Client: The target is RNA 2',3'-cyclic phosphodiesterase from Halomonadaceae.

Target sequence: MTVSRRLFFALWPDDTTRRALAAEAQRLAPLCGGYPLPAENMHITLAFLGNVDEARIAPLVALAQAWPALQGEWTLDRLGHFPKPRIVWAGSQASSPELMALDAELWQALARHGFTAPQRDFTPHVSLVRQADRAAPASRLPTPIRWRFDRLALVESQLDNGGSRYRTLACGVD

Starting binder: MDYKRLYKELKKLLEQMSSDEQQEFYINYEYISGKKIDDDDDISEEGFRKFLKLFNKFFPDELRELLARQ

Co-folded model of the target and the binder:
């Protein structure tokens, strides 16, 4: 059997940001007809890699570990909805130059490892509510949430009996 | 096995995946199938073959477990 693992690069929130996002998920879930995502799952995905053969993982770990400490912050003030996967999410009205540059730089590095960037625009977001049949009633967060950047993370996604679980395989420089 | 019944089971399993995985899956399926997913349970057999092939690409272990379910 060939062993492969589902991987993505992400940013994890600090505790204050995580709690604010979780509170919004709890508030929004009944309004949107869905279920709040667990606080521990709150993140920004920068690059989804899908199934990666075990032999290709060590170079990705090294890439993550060598990634410089991140600078800046992102202010979330917008709510959106992806109707097909039925996800209500938080994002921003204004573009974050720092996130857009990070995403582009990450995909340039990944291209040298044989991974191809998706053919769609990067829309930074944090998923809040799953199985959401409706968008939120308002398009803005009641109170903007500030996300201070920290380190790039390489994360494994696994499905178990209780749903999706994430395990950080590697983090960038402090 | 009735492909429409399997399709319903696969959709239920897909709902257990992460939001990012679900988003990526549906974007790719709409690209491969030419536009919109058949939302109702009335997927064509050709549409289902494309769905299943993509599902196996994205979630091969979960598909194997579903098909082997006891």
């Amino acid at each position: 059997m060939t062993v492969s693992r589902r991987l993505f690069f992400a940013l994890w929130p600090d505790d204050t940001t995580r709690r604010a996002l979780a509170a919004e998920a709890q508030r929004l879930a009944p309004l949107c007809g869905g279920y709040p995502l667990p606080a521990e799952n709150m993140h920004i995905t920068l690059a989804f890699l899908g199934n990666v053969d075990e032999a290709r993982i060590a170079p990705l770990v090294a890439l993550a570990q060598a990634w410089p400490a991140l600078q800046g912050e992102w202010t979330l003030d917008r709510l959106g909805h992806f109707p097909k996967p039925r996800i209500v999410w938080a994002g921003s009205q204004a573009s974050s130059p720092e996130l857009m540059a990070l995403d582009a730089e990450l995909w340039q590095a990944l291209a040298r490892h044989g991974f191809t960037a998706p053919q769609r625009d990067f829309t930074p977001h944090v998923s809040l509510v799953r199985q959401a049949d409706r968008a939120a009633p308002a398009s803005r967060l009641p109170t903007p949430i500030r996300w201070r950047f920290d380190r790039l993370a390489l994360v494994e996604s696994q499905l178990d009996n209780g749903g999706s679980r994430y395990r950080t395989l590697a983090c960038g420089v402090d | 096995m009735d492909y429409k019944r399997l399709y319903k089971e696969l959709k239920k399993l897909l709902e257990q995946m992460s939001s990012d995985e679900q988003q990526e899956f549906y974007i790719n399926y709409e690209y491969i199938s030419g536009k919109k997913i058949d939302d109702d349970d009335d997927i064509s057999e050709e549409g289902f073959r494309k769905f299943l092939k993509l599902f196996n690409k994205f979630f091969p272990d979960e598909l194997r477990e579903l098909l082997a379910r006891q």

Consultant: Every structure and every change in binding discussed here is a computed prediction, with no measurement behind it.

Client: What does S19I do to the starting binder?

Consultant: The modelled interface is essentially unchanged, so the starting design remains the incumbent. Ser19, in the binder's second helix, rests against the target's Ile87 and hydrogen-bonds to its Ser127. Isoleucine keeps the packing but has no hydroxyl for the bond, which suggests that bond is dispensable.

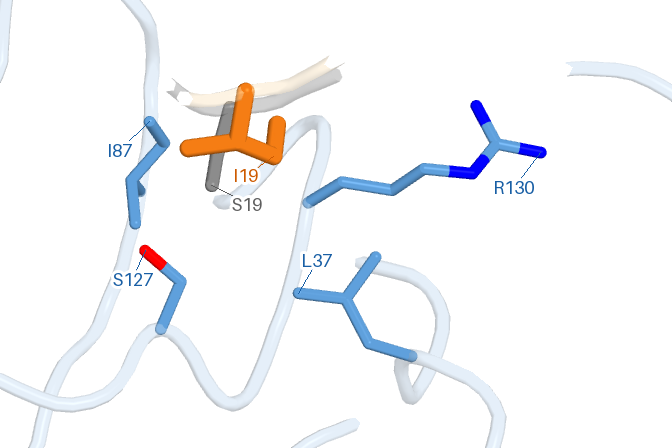
S19I with the old side chain in gray, the new one in orange, and the target's Leu37, Ile87, Ser127 and Arg130 in blue. Each close-up shows one of several predicted models, with close polar atoms joined by dashes; only those that persist from model to model count as bonds in the text.

Client: And F58N, in the third helix?

Consultant: The prediction stays about level, and the incumbent stands. Phe58 and Asn58 both hydrogen-bond to the target's Asn51 through the backbone, which needs no particular side chain. The binder's Glu21 stops packing against the target's Arg6, at little apparent cost.

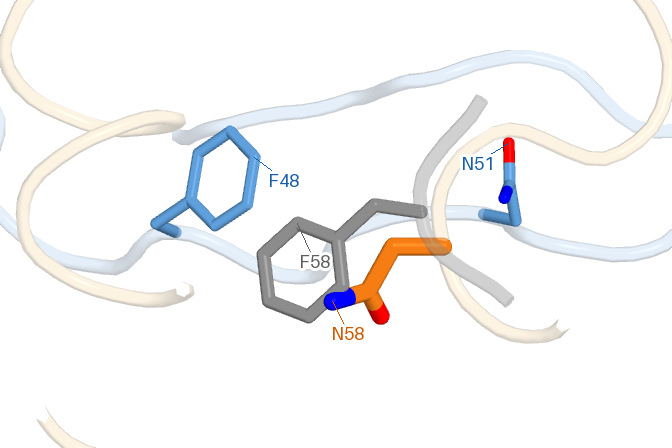
F58N beside the target's Phe48 and Asn51.

Client: How does E21F fare?

Consultant: The modelled interface deteriorates, and the mutation is dropped. Glu21, in the second helix, lies against the target's Arg6 and Phe48, forming a salt bridge with Arg6 and a hydrogen bond with Ser157. Phenylalanine can make neither polar interaction. That may explain the decline, but this design cannot be placed reliably on the target, so its contacts are uncertain.

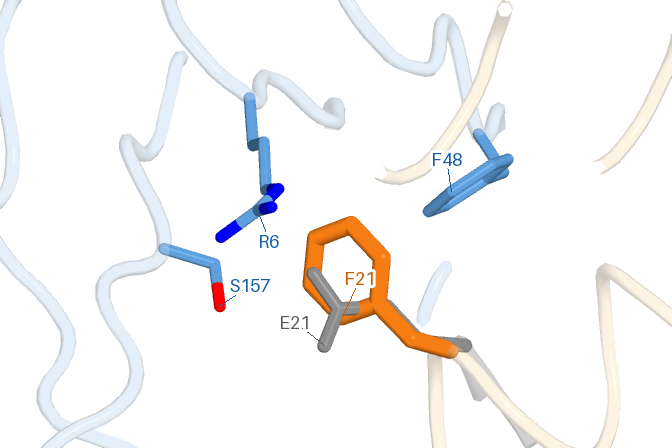
E21F with the target's Arg6, Phe48 and Ser157.

Client: What about S18G, in the loop before the second helix?

Consultant: The modelled interface improves, making this design the incumbent. Glycine keeps serine's backbone hydrogen bond to the target's Ser164, and the gains come nearby. The binder's Asp20 now touches the target's Phe48, while its Gln23 packs against Pro85 and hydrogen-bonds to Ser127. Glycine's flexibility may let the helix settle more closely.

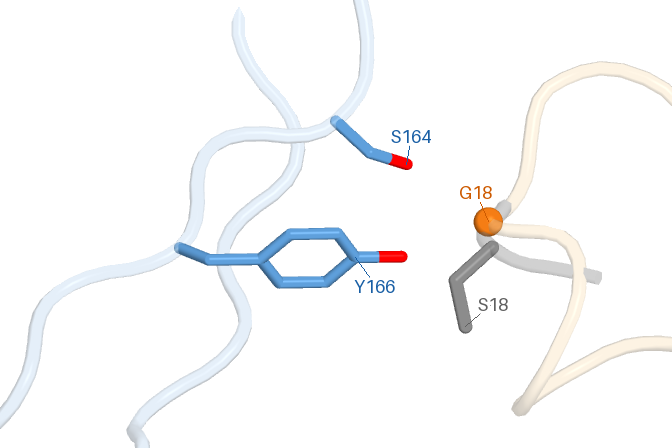
S18G near the target's Ser164 and Tyr166.

Client: With Gly18 in place, what comes of I27E?

Consultant: It makes the modelled interface deteriorate, so Ile27 stays. This second-helix isoleucine leans on the target's Arg120. Glutamate keeps that contact and adds a salt bridge, but the binder's Gln23 loses its new contacts with the target's Pro85 and Ser127. The added charge pair apparently fails to make up for the poorer fit nearby.

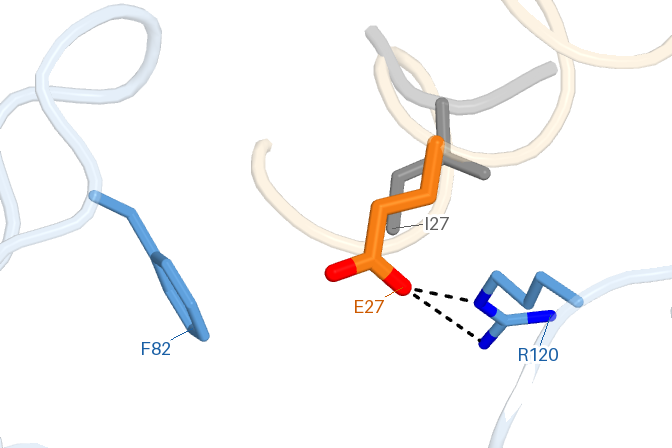
I27E with the target's Phe82 and Arg120.

Client: What happens with F58Y?

Consultant: The modelled interface improves greatly, and the incumbent becomes S18G/F58Y. Where phenylalanine offers only its backbone bond to the target's Asn51, tyrosine bonds to Asn51 backbone to backbone and also lies against Phe48 and Gly50. Glycine, lacking a side chain, leaves room for a ring to approach a strand. The new hydroxyl has no evident partner, so the benefit probably comes from how the ring sits.

Other contacts rearrange too. The binder's Asp20 bonds to the target's Tyr166, Gln23 reaches the target's Ile87, and Ile27 meets its Phe82. Meanwhile the binder's Glu15, Met17 and Gly18 give up their contacts with the target's Arg86, Leu159 and Ser164, respectively.

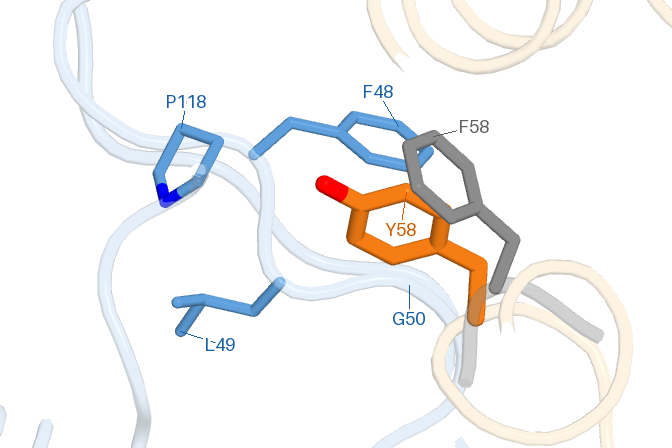
F58Y with the target's Phe48, Leu49, Gly50 and Pro118, the old binder laid onto the new pose.

Client: Suppose we add D61N, in the fourth helix?

Consultant: The modelled interface deteriorates sharply, and the incumbent is kept. Asp61 hydrogen-bonds to the target's Ser4 and Asn51, whereas asparagine only grazes them. The two are nearly the same size, so the charged carboxylate seems to matter. The binder also gains a few contacts around positions 17 to 20 but loses others, including Asp20's bond to the target's Tyr166.

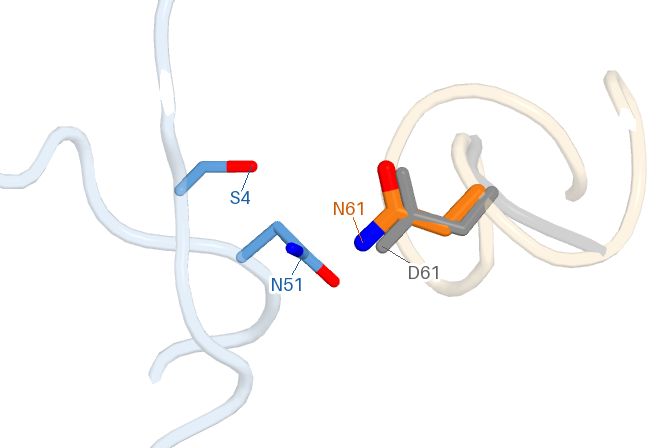
D61N with the target's Ser4 and Asn51, the old binder overlaid on the new pose.

Client: How about M17F, in the loop after the first helix?

Consultant: Here the modelled interface deteriorates, so Met17 is retained. Both side chains merely brush the target's Arg6 and Leu159, so the ring adds no useful packing. The cost may be indirect: the binder's Asp20 switches from the target's Tyr166 to Thr45, and its Asp61 loses the bond to Asn51. A new bond from the binder's Tyr31 to the target's Gln119 backbone does not compensate.

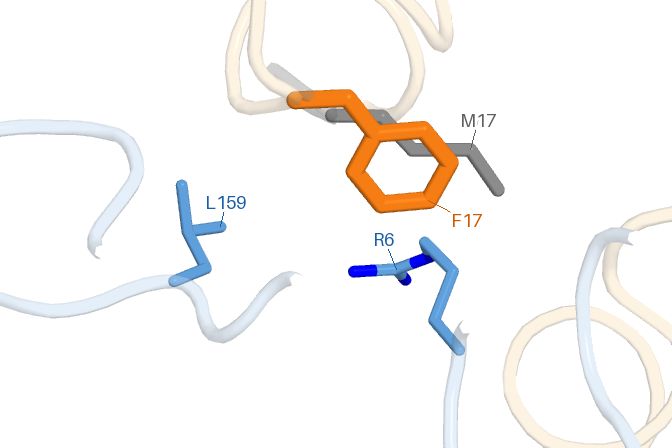
M17F next to the target's Arg6 and Leu159.

Client: And I37L, in the loop after the second helix?

Consultant: No real change is predicted, so the incumbent holds. These similar hydrophobic side chains both make only glancing contact with the target's Lys84. The binder's Tyr31 again bonds to the target's Gln119 backbone, without clear benefit.

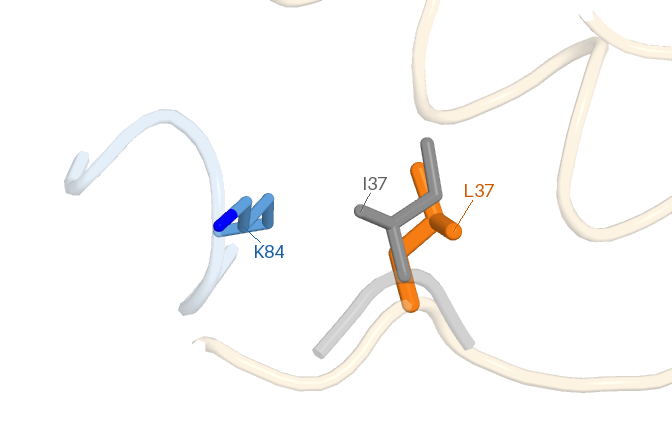
I37L beside the target's Lys84.

Client: What is the prediction for E21M?

Consultant: The modelled interface deteriorates severely, and Glu21 stays. Methionine preserves the packing against the target's Arg6 and Phe48 but loses the salt bridge to Arg6 and the hydrogen bond to Ser157. The binder's Asp61 also lets go of the target's Asn51. Together with the phenylalanine design, this suggests that filling the space is insufficient and the site needs the acid.

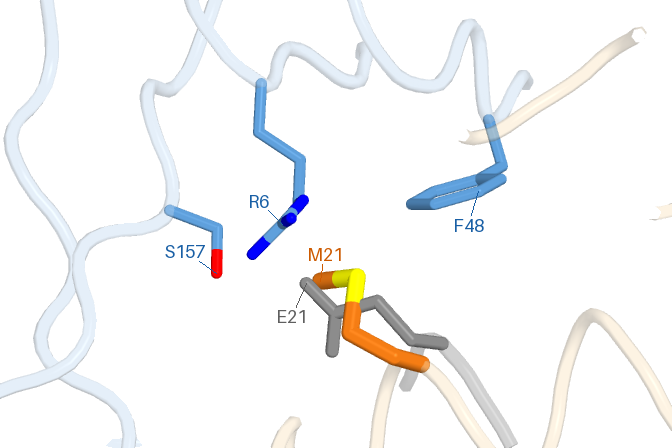
E21M with the target's Arg6, Phe48 and Ser157.

Client: Where does I32E leave things?

Consultant: It brings a large deterioration in the modelled interface and is discarded. Ile32, in the second helix, hardly reaches the target's Gln119, and glutamate makes no lasting target contact. Farther off, the binder's Lys57 loses its bond to the target's Thr116 backbone, and its Asp61 loses Asn51. Perhaps isoleucine supports the binder's own fold, where a charge would fit poorly, but the contacts cannot establish that.

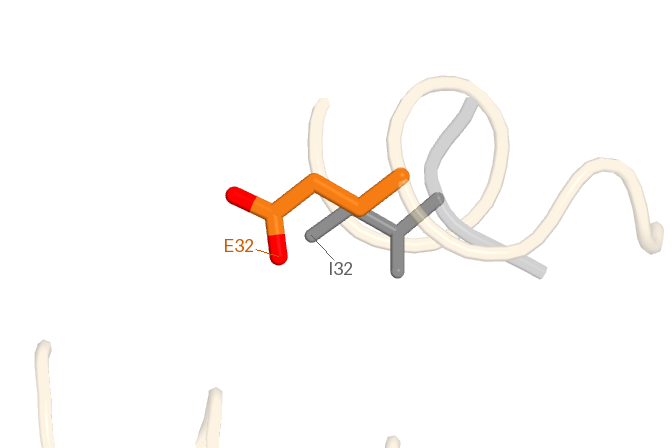
I32E, with the old binder laid onto the new pose and no target residue near enough to draw.

Client: What does Q16R do in the first helix?

Consultant: The modelled interface deteriorates steeply, so the incumbent is unchanged. Gln16 skims the target's Leu159, and the longer arginine packs against it. The binder's Met17 and Gly18 also regain their old contacts. However, its Asp20, Glu21 and Gln23 lose their bond or packing with the target's Tyr166, Arg6 and Ile87, respectively. Closer contact at this edge seems to come at the second helix's expense.

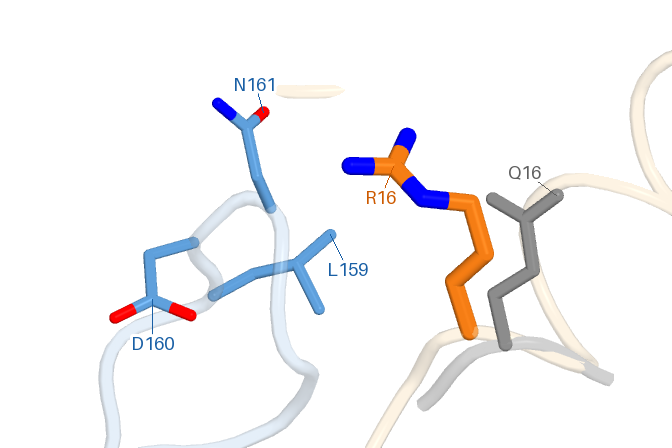
Q16R with the target's Leu159, Asp160 and Asn161, the old binder superimposed on the new pose.

Client: What about Y58H?

Consultant: Compared with the incumbent, the modelled interface deteriorates, and Tyr58 stays. Histidine keeps a backbone bond to the target's Asn51 but loses the packing on Phe48 and Gly50. The binder shifts, recovering its early contacts with the target's Arg86, Leu159 and Ser164 while losing bonds to Tyr166 and Ser127. Since phenylalanine lacks that packing too, an aromatic ring alone appears insufficient.

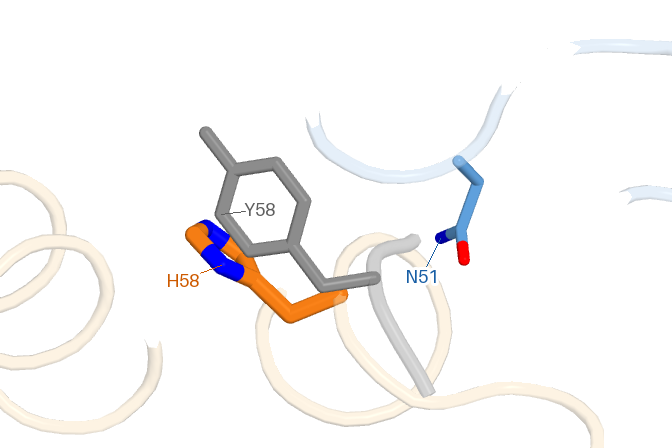
Y58H beside the target's Asn51, with the old binder laid onto the new pose.

Client: How does E24F turn out?

Consultant: The modelled interface deteriorates heavily, ruling the mutation out. Glu24, in the second helix, packs against the target's Phe48 and forms a salt bridge with its Arg120. Phenylalanine keeps only the packing, and the binder's Asn28 loses its hold on Arg120 as well. The acid probably helps position that arginine for both binder residues.

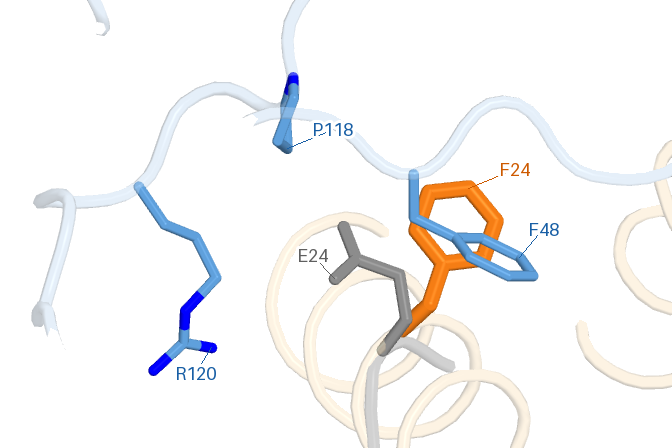
E24F with the target's Phe48, Pro118 and Arg120.

Client: And D61Q?

Consultant: Glutamine makes the modelled interface deteriorate substantially, so Asp61 remains. The bonds to the target's Ser4 and Asn51 vanish, and no stable contact replaces them. The second helix also loses contacts with the target's Tyr166, Ile87 and Phe82, despite gains at binder positions 17 to 19. Neither neutral amide substitutes for aspartate, which again points to the carboxylate.

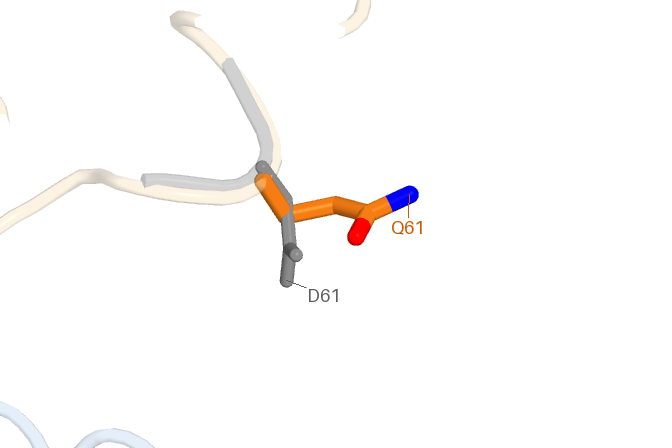
D61Q, with the old binder overlaid on the new pose and no target residue within drawing range.

Client: What follows from F59M, in the loop before the fourth helix?

Consultant: A major deterioration in the modelled interface follows, and Phe59 is kept. Its ring sits against the target's Arg6 and Phe48, while methionine only brushes Arg6 and Asn51. A flat aromatic face suits both arginine and another ring, and a flexible chain likely cannot reproduce that fit.

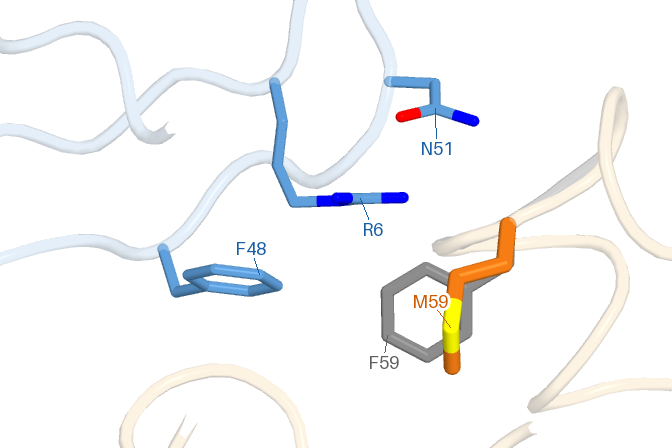
F59M with the target's Arg6, Phe48 and Asn51.

Client: What does D20L do in the second helix?

Consultant: The modelled interface improves, and this design becomes the incumbent. Asp20 touches and hydrogen-bonds to the target's Tyr166. Leucine gives up the bond but nestles among Phe8, Thr45, Phe48 and Tyr166. This largely aromatic pocket probably prefers a hydrophobic group to a charge that must shed water to enter. The binder's Gln23 also trades the target's Ile87 for His125.

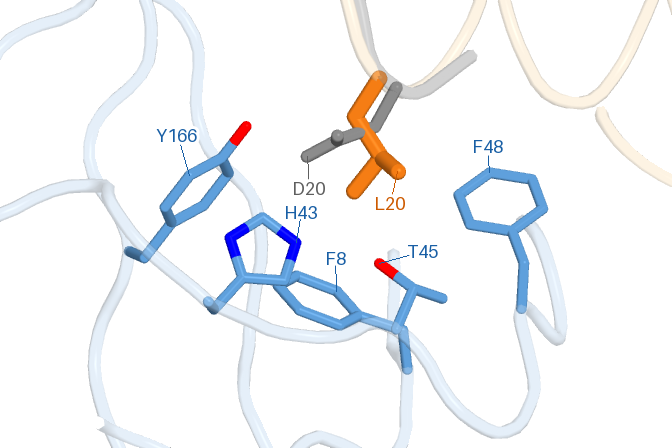
D20L with the target's Phe8, His43, Thr45, Phe48 and Tyr166.

Client: Which design is best overall?

Consultant: S18G/D20L/F58Y is predicted to bind far better than the starting design, and its interface is modelled with confidence.

Final binder: MDYKRLYKELKKLLEQMGSLEQQEFYINYEYISGKKIDDDDDISEEGFRKFLKLFNKYFPDELRELLARQ

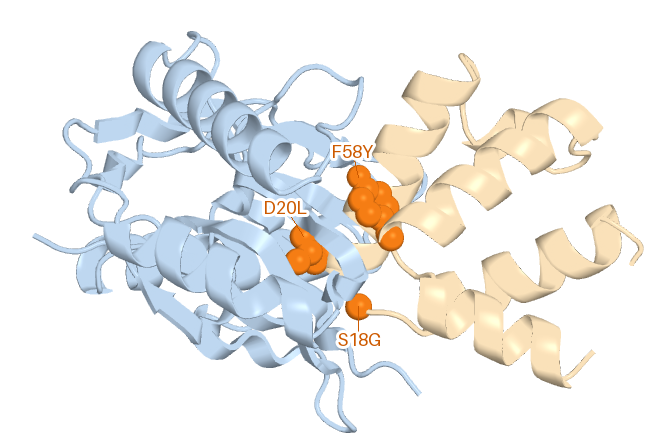
The final complex, with the target in pale blue, the binder in pale orange, and side chains that differ from the start as orange spheres.

Client: So what does this target want from a binder?

Consultant: The predictions favor close packing around the target's Phe48, flanked by well-placed acids. On the binder, that means hydrophobic leucine at 20 for the aromatic pocket, tyrosine at 58 against the target's Phe48 and Gly50, and phenylalanine at 59 against its Arg6 and Phe48. They favor Glu21 for the target's Arg6 and Ser157, Glu24 for its Arg120, and Asp61 for its Ser4 and Asn51. Glycine at binder position 18 appears to help the second helix settle, while 19 and 37 tolerate the swaps tried.

They disfavor neutralizing those acids, putting glutamate in place of the binder's Ile27 or Ile32, and adding bulk at its positions 16 and 17. An extra salt bridge or edge contact is not expected to help if it unsettles the second helix's fit.